# Designing a minibinder for a response regulator receiver protein

A methionine projects from a helix of the target, a response regulator receiver protein from Bacteroidales, and both helices of a 67-residue minibinder gather around its flexible, nonpolar side chain.

Target sequence: MTKQGTILIVDDNKGVLAAIDMLLSGTFKKVITISNPNRIPAMLETENIDVVLLDMNFSSGINNGNEGIFWLGEIRKISNDLPVVLFTAYADIELAVKTVKEGATDFVVKPWDNAKLIATLLSAYRLRQSQTEVKQLRKNEESIRAVCIRIFS

Starting binder: DEEFEEEEIIFEFQLLAPALETYVEKNGNIDDIFRDFLRVMRNINPDLDEDKVRKLFDKLMKEIKKQ

Predicted structure:
Amino acid sequence: MTKQGTILIVDDNKGVLAAIDMLLSGTFKKVITISNPNRIPAMLETENIDVVLLDMNFSSGINNGNEGIFWLGEIRKISNDLPVVLFTAYADIELAVKTVKEGATDFVVKPWDNAKLIATLLSAYRLRQSQTEVKQLRKNEESIRAVCIRIFS
Amino acid sequence: DEEFEEEEIIFEFQLLAPALETYVEKNGNIDDIFRDFLRVMRNINPDLDEDKVRKLFDKLMKEIKKQ
């Protein structure tokens, strides 16, 4: 089957990045991994990203969970509807739930089940596709109405 | 240094082997699988020698076949 979609993975653990990159390359067309979240705005500007898998905690920061919330906010400044799936430790599940209520699309707990991770990211990707299809249908309706008005006016 | 490079290839087999196994189930072309594996490893360490990556790949494929 033809693979589709571009996934951005943000996590500072190189072993995790390699494993998830390998895992998702069998399902998605393009997988981009970065370990420095400061690169997120540039990646969103230069790449056509369909889904983000975002680590909630980075080893360089204080482990208060706010790094995931901060970067979700930065992503939403660039794209209000880009799906963001949080990647969280078990101890931070309550914060992950709160962050989903604040605009994240879903979350996955570490350590993860490979099939569930793929399914969660595919679900987020399908949401992205559905949003694009709705926008295209609205544009088509507007174009049809504009042509009809012109012809019958 | 070769010893340093081997240490940087040492990944969590618990994570990498199941990920590779899942990819192999979805793609029957071994050359395509190795190409993606090499890309993934070089994203972590751009200086990795292809022969060393091939050795790691072969070890992982052998473990996958063992179950």

That methionine, target M22, meets binder L20, Y23, F37 and V40. Beside it, target D21 and S25 offer polar partners. All structures and binding effects here are computed, and only experiments could confirm them. Each mutant carries swaps in the binder and is compared with the reference, the best design so far.

## 1. F13Y

Q: Binder F13, in helix 1, makes no steady contact with the target. What does F13Y do?

A: The swap is predicted to be beneficial, and this mutant becomes the reference. Y13 also lacks a steady partner, although binder L16 now rests against target M22. Any benefit is probably indirect.

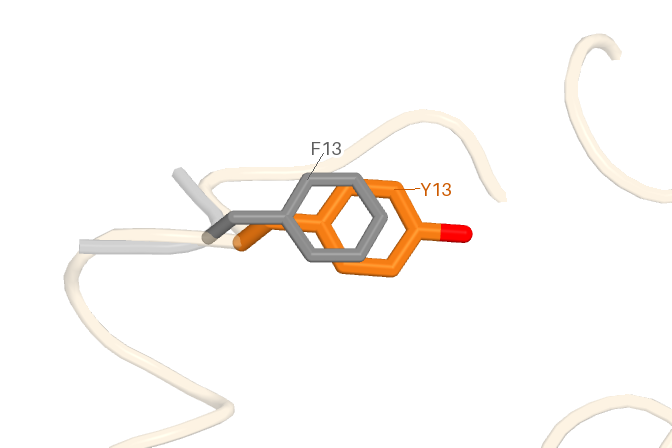
F13Y is shown with the old side chain gray and the new one orange; target residues, otherwise blue, are too distant to be drawn. These views use one predicted model apiece and draw its polar contacts as dashes; the discussion ignores those that don't recur across predictions.

## 2. N45F

Q: Binder N45 lies in a loop, with no lasting target contact. How does N45F fare?

A: It scores below the reference. F45 finds no steady partner either, so the contacts do not explain the loss.

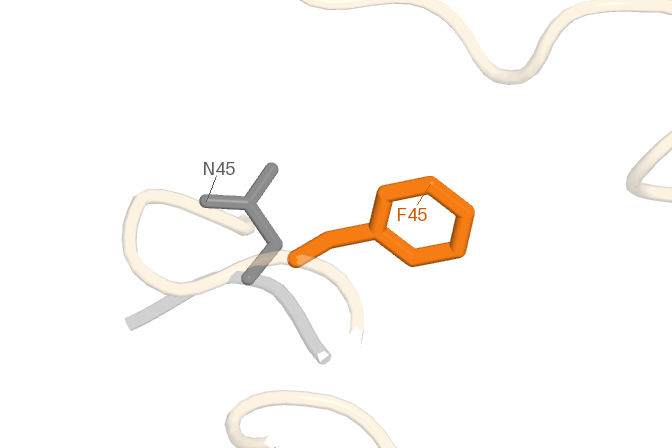
N45F is shown, with no target residue near enough to draw.

## 3. P18S, V40I and N45F

Q: Binder P18 in helix 1 grazes target N114, V40 in helix 2 lies against target A18, D21 and M22, and N45 has no steady partner. What follows from P18S, V40I and N45F together?

A: This mutant is expected to be a far weaker binder. It has no reliable modelled placement on the target, and no single swap can be blamed.

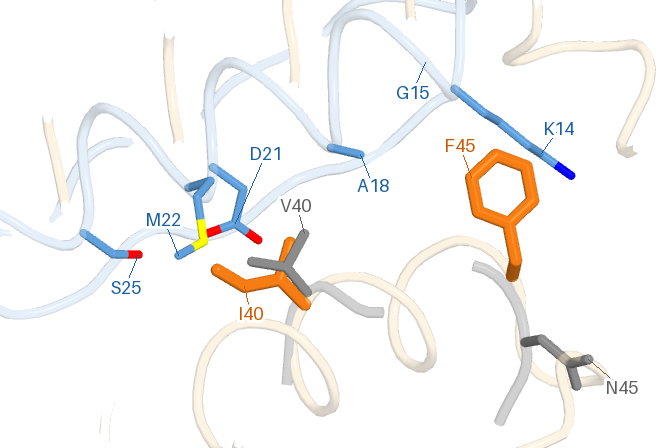
V40I and N45F appear with target K14, G15, A18, D21, M22 and S25.

## 4. I33S, M41I and I44Q

Q: In binder helix 2, I33 brushes target M22, M41 has no steady target contact, and I44 rests on target A18. How does a mutant with I33S, M41I and I44Q compare?

A: It is predicted to bind better, and all three swaps join F13Y in the reference. Q44 lies along target K14, L17 and A18 and hydrogen-bonds to target T33. Binder A19 gains contact with target M22, while S33 and I41 have no steady partners. Glutamine plausibly suits this spot because its stem can pack while its amide reaches a hydroxyl, but its contribution is not isolated.

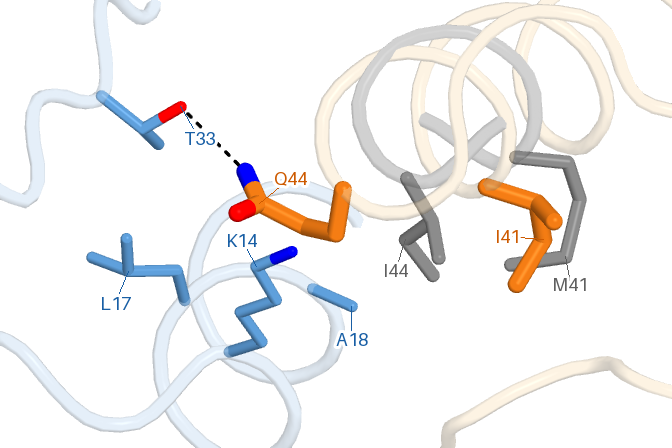
I44Q and M41I appear with target K14, L17, A18 and T33.

## 5. T22I, R39K and Q44L

Q: Binder T22 in helix 1 touches target L23. In helix 2, R39 forms a salt bridge with target D21 and a hydrogen bond with S25, and Q44 bonds to target T33. What do T22I, R39K and Q44L do?

A: Together they are expected to hurt greatly. The bound arrangement becomes uncertain. Leucine lacks glutamine's amide and lysine is shorter than arginine, so disrupted polar contacts are one possible cause.

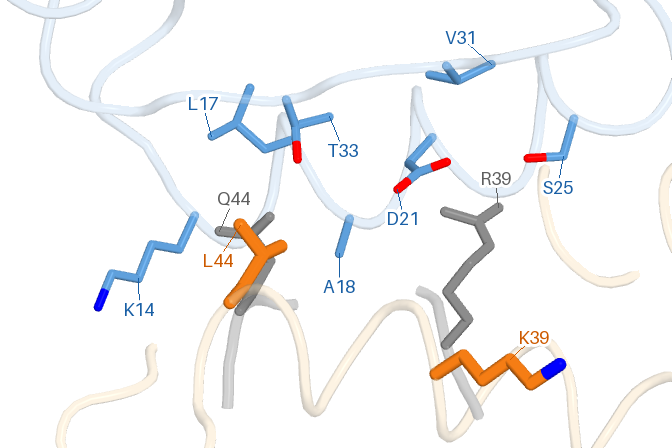
Q44L and R39K appear with target K14, L17, A18, D21, S25, V31 and T33.

## 6. F37L

Q: Binder F37, in helix 2, presses against target M22. What happens with F37L?

A: The mutant scores far below the reference, with no dependable docking. Aromatic rings pair well with methionine's sulfur, and the smaller leucine may leave a gap around target M22.

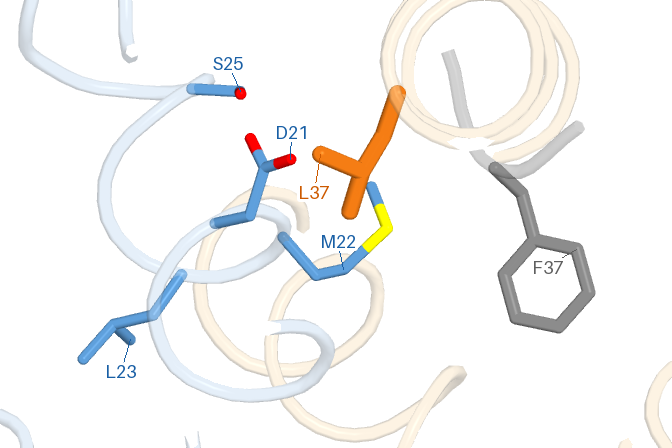
F37L is laid onto the reference pose, beside target D21, M22, L23 and S25.

## 7. L16I, E25K and V40I

Q: In binder helix 1, L16 touches target M22 and E25 has no steady partner; in helix 2, V40 meets target A18, D21 and M22. What is the effect of L16I, E25K and V40I?

A: The combination is predicted to be strongly deleterious. I16 shifts to target A18 and A19, K25 stays unengaged, and I40 keeps valine's neighbors. Binder K26 gains a hydrogen bond to the backbone of target G26, but R39 loses target D21 and S25, and binder N43 loses its hydrogen bond to D21. These polar losses probably outweigh the gain.

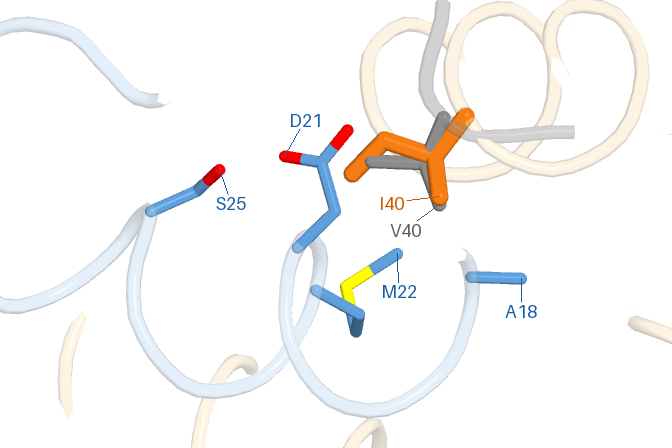
V40I appears with target A18, D21, M22 and S25.

## 8. N45F

Q: Binder loop residue N45 still has no steady target contact, but now follows Q44. How does N45F fare in this setting?

A: Predicted binding is much worse. F45 reaches target K14, binder L16 moves from target M22 to A19, and binder N43 loses its bond to target D21. The ring may gain its contact at the cost of shifting the wider interface.

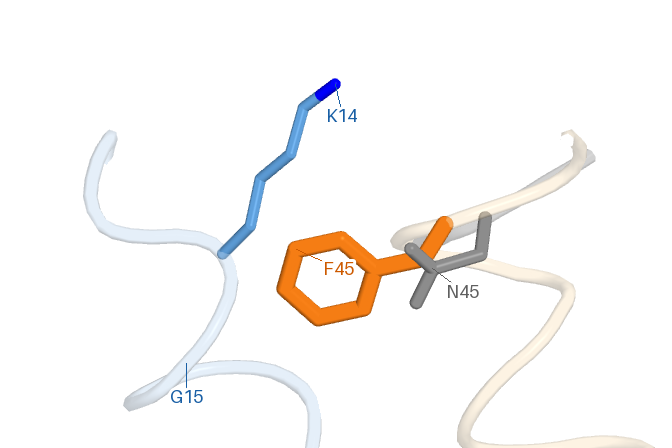
N45F appears with target K14 and G15.

## 9. V40I

Q: Binder V40 sits among target A18, D21 and M22. What does V40I do alone?

A: A much weaker binder is expected. I40 touches the same three residues, but the bond from binder N43 to target D21 disappears. The space seems so snug that one extra carbon disturbs how helix 2 sits.

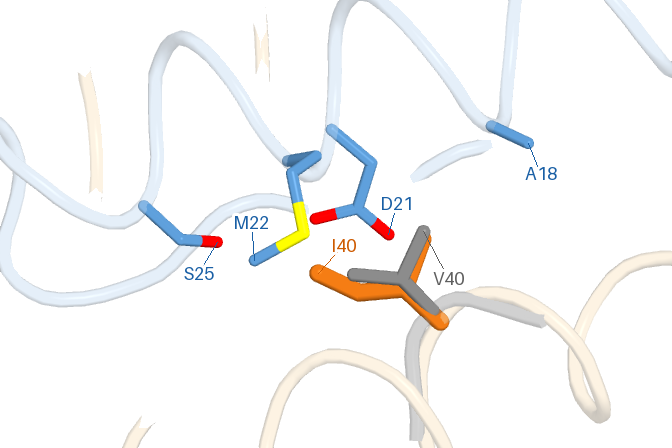
V40I is shown beside target A18, D21, M22 and S25.

## 10. R39K

Q: Binder R39 pairs with target D21 and hydrogen-bonds to target S25. How does R39K alone compare?

A: It scores far below the reference, and the model cannot place it with confidence. Lysine keeps the positive charge, which suggests that arginine's reach and its spread of hydrogen-bond donors matter for engaging both partners.

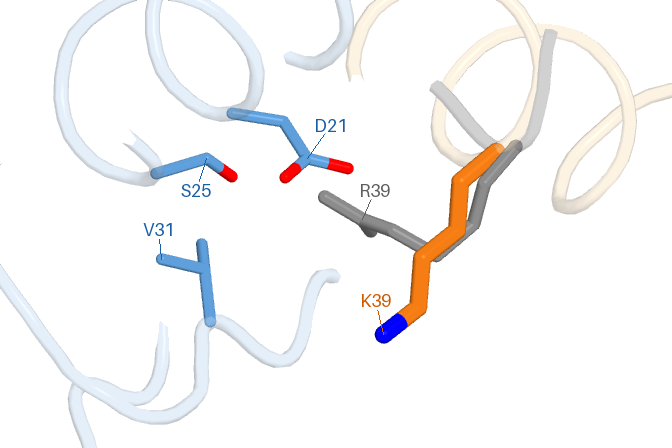
R39K is laid onto the reference pose, near target D21, S25 and V31.

## 11. L15A

Q: Binder L15, in helix 1, nestles against target V16 and W112. What follows from L15A?

A: The swap is expected to hurt considerably. A15 only skims target A19. A lone methyl group is probably too short to cover the nonpolar patch that leucine buries.

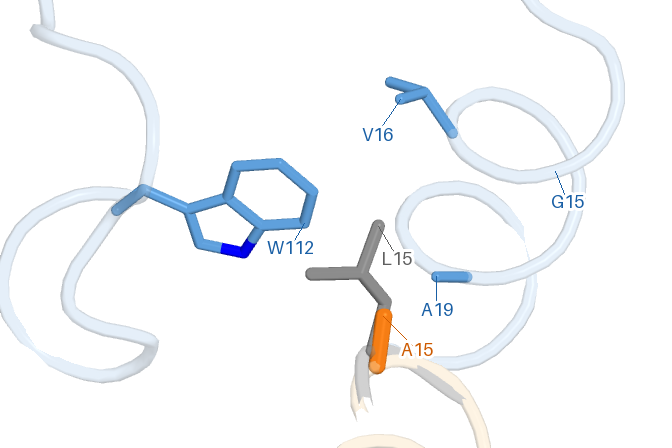
L15A appears with target G15, V16, A19 and W112.

## 12. R39Q

Q: Binder R39 links target D21 and S25. What does R39Q do?

A: This mutant is predicted to bind far worse. Q39 holds no steady target contact. Neutral glutamine cannot form the salt bridge and is probably too short to substitute hydrogen bonds.

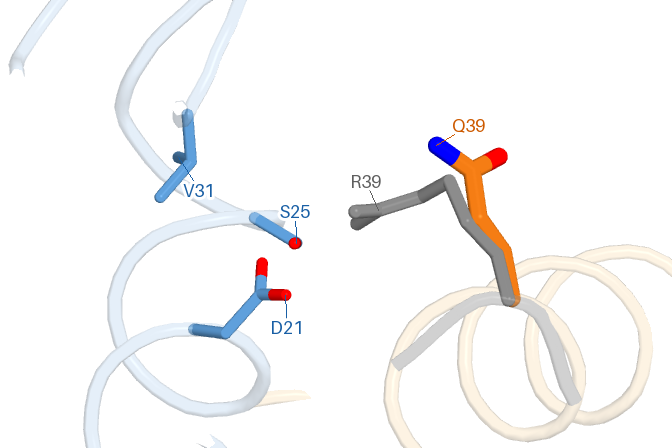
R39Q appears with target D21, S25 and V31.

## 13. A19S, D36K and V40I

Q: Binder A19 in helix 1 fits against target A19, M22 and L23. In helix 2, D36 grazes target M22 and V40 meets target A18, D21 and M22. How do A19S, D36K and V40I fare?

A: The set is predicted to be highly deleterious. S19 and I40 keep the earlier packing, S19 adds a hydrogen bond to the backbone of target A19, and K36 lies against target M22 and S25. Binder L15 gains target G15, N43 bonds to target T33, and L16 trades target M22 for A18. However, binder R39 loses both polar links, which may cost more than the additions return.

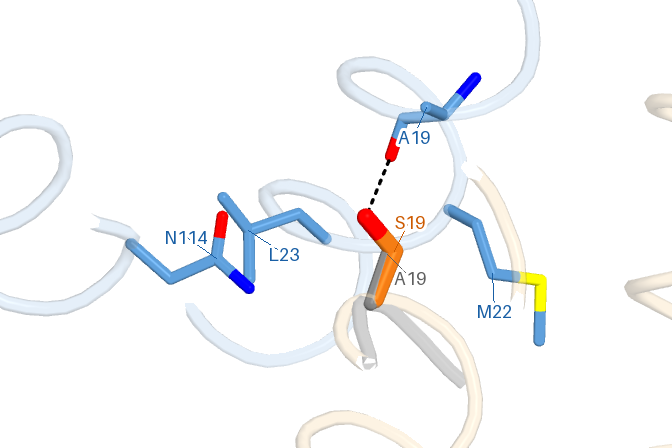
A19S appears with target A19, M22, L23 and N114.

## 14. Q44E

Q: Binder Q44 contacts target K14, L17 and A18 and hydrogen-bonds to T33. What is the effect of Q44E?

A: The mutant is expected to be a far weaker binder, and no trustworthy complex emerges. Glutamate has a similar shape but is charged and cannot donate a hydrogen bond. Either difference could be costly beside nonpolar target L17 and A18, even with K14 nearby.

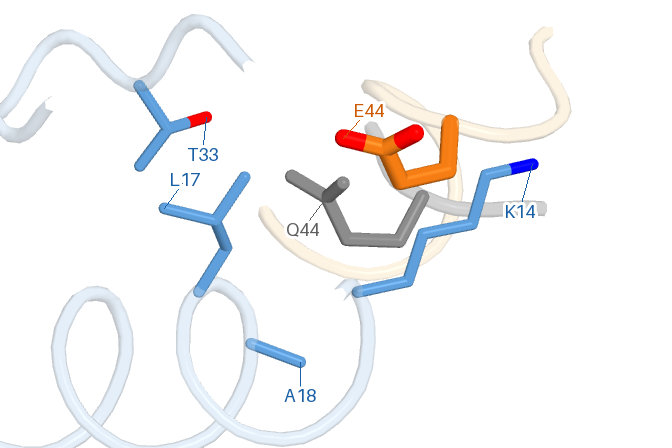
Q44E is laid onto the reference pose, with target K14, L17, A18 and T33.

## 15. L16M, K26T and V40L

Q: Binder L16 touches target M22, K26 in helix 1 rests on target G26, and V40 meets target A18, D21 and M22. What happens with L16M, K26T and V40L?

A: The mutant scores far below the reference, and its position on the target is unresolved. Crowding by L40 would agree with the V40I result, although the other swaps may contribute.

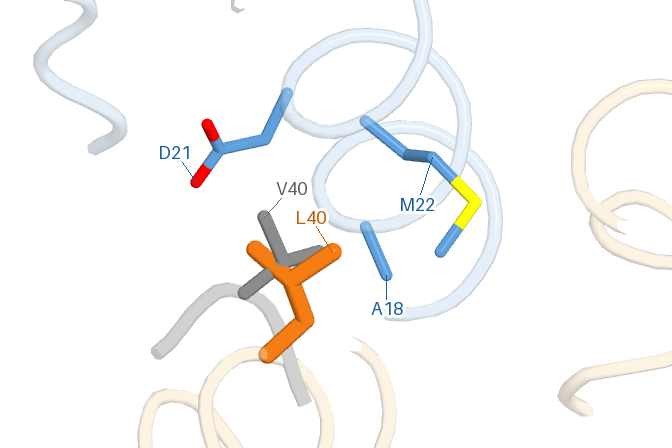
V40L appears with target A18, D21 and M22.

## 16. E3V, A19S and V40D

Q: Binder E3, in a loop, has no steady target contact. Binder A19 touches target A19, M22 and L23, and V40 touches target A18, D21 and M22. What do E3V, A19S and V40D do?

A: They are expected to hurt severely, and the model settles on no convincing complex. D40 would put a negative charge beside target D21 in a largely nonpolar space, a plausible cause that this mutant does not isolate.

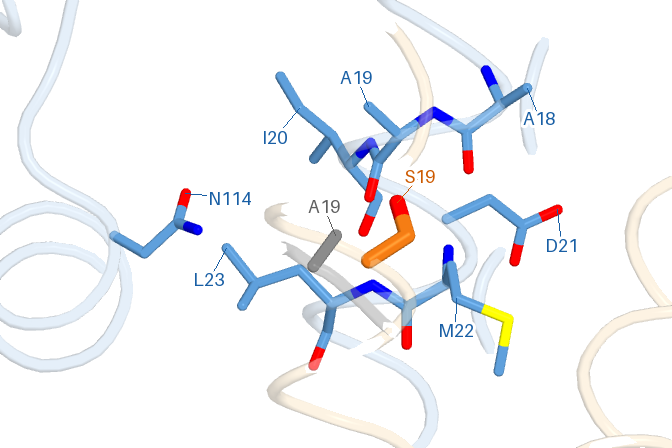
A19S is laid onto the reference pose, with target A18 through L23 and N114.

## What this target wants

The best design overall is mutant 4, which carries F13Y, I33S, M41I and I44Q. It is predicted to bind far better than the start, with a confidently modelled interface.

Final binder: DEEFEEEEIIFEYQLLAPALETYVEKNGNIDDSFRDFLRVIRNQNPDLDEDKVRKLFDKLMKEIKKQ

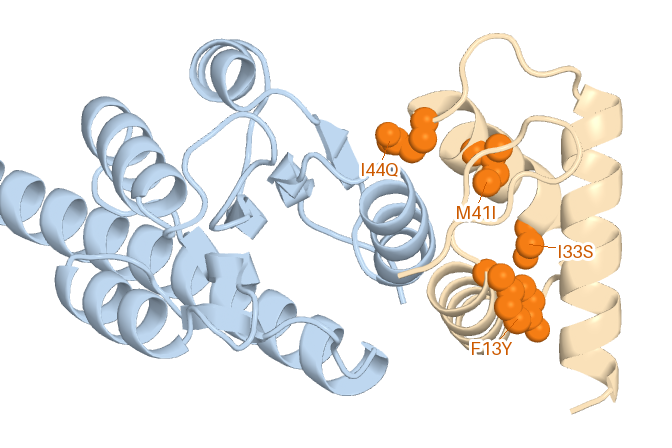
The final complex shows the target in pale blue and the binder in pale orange, with side chains that differ from the start as orange spheres.

The predictions favor a close nonpolar fit around target M22, supplied by binder L16, A19, L20, Y23, F37 and V40. Single swaps support an aromatic ring at binder position 37, a compact valine at 40, and a leucine at 15 to reach target V16 and W112.

Along the polar edge, they favor arginine at binder position 39 for target D21 and S25, an intact bond from binder N43 to D21, and neutral glutamine at 44 for target T33.

They argue against shrinking binder L15 or F37, enlarging V40, replacing R39 even with lysine, adding a negative charge at 44, or placing phenylalanine at 45. In these models, new contacts elsewhere do not make up for lost bonds to target D21.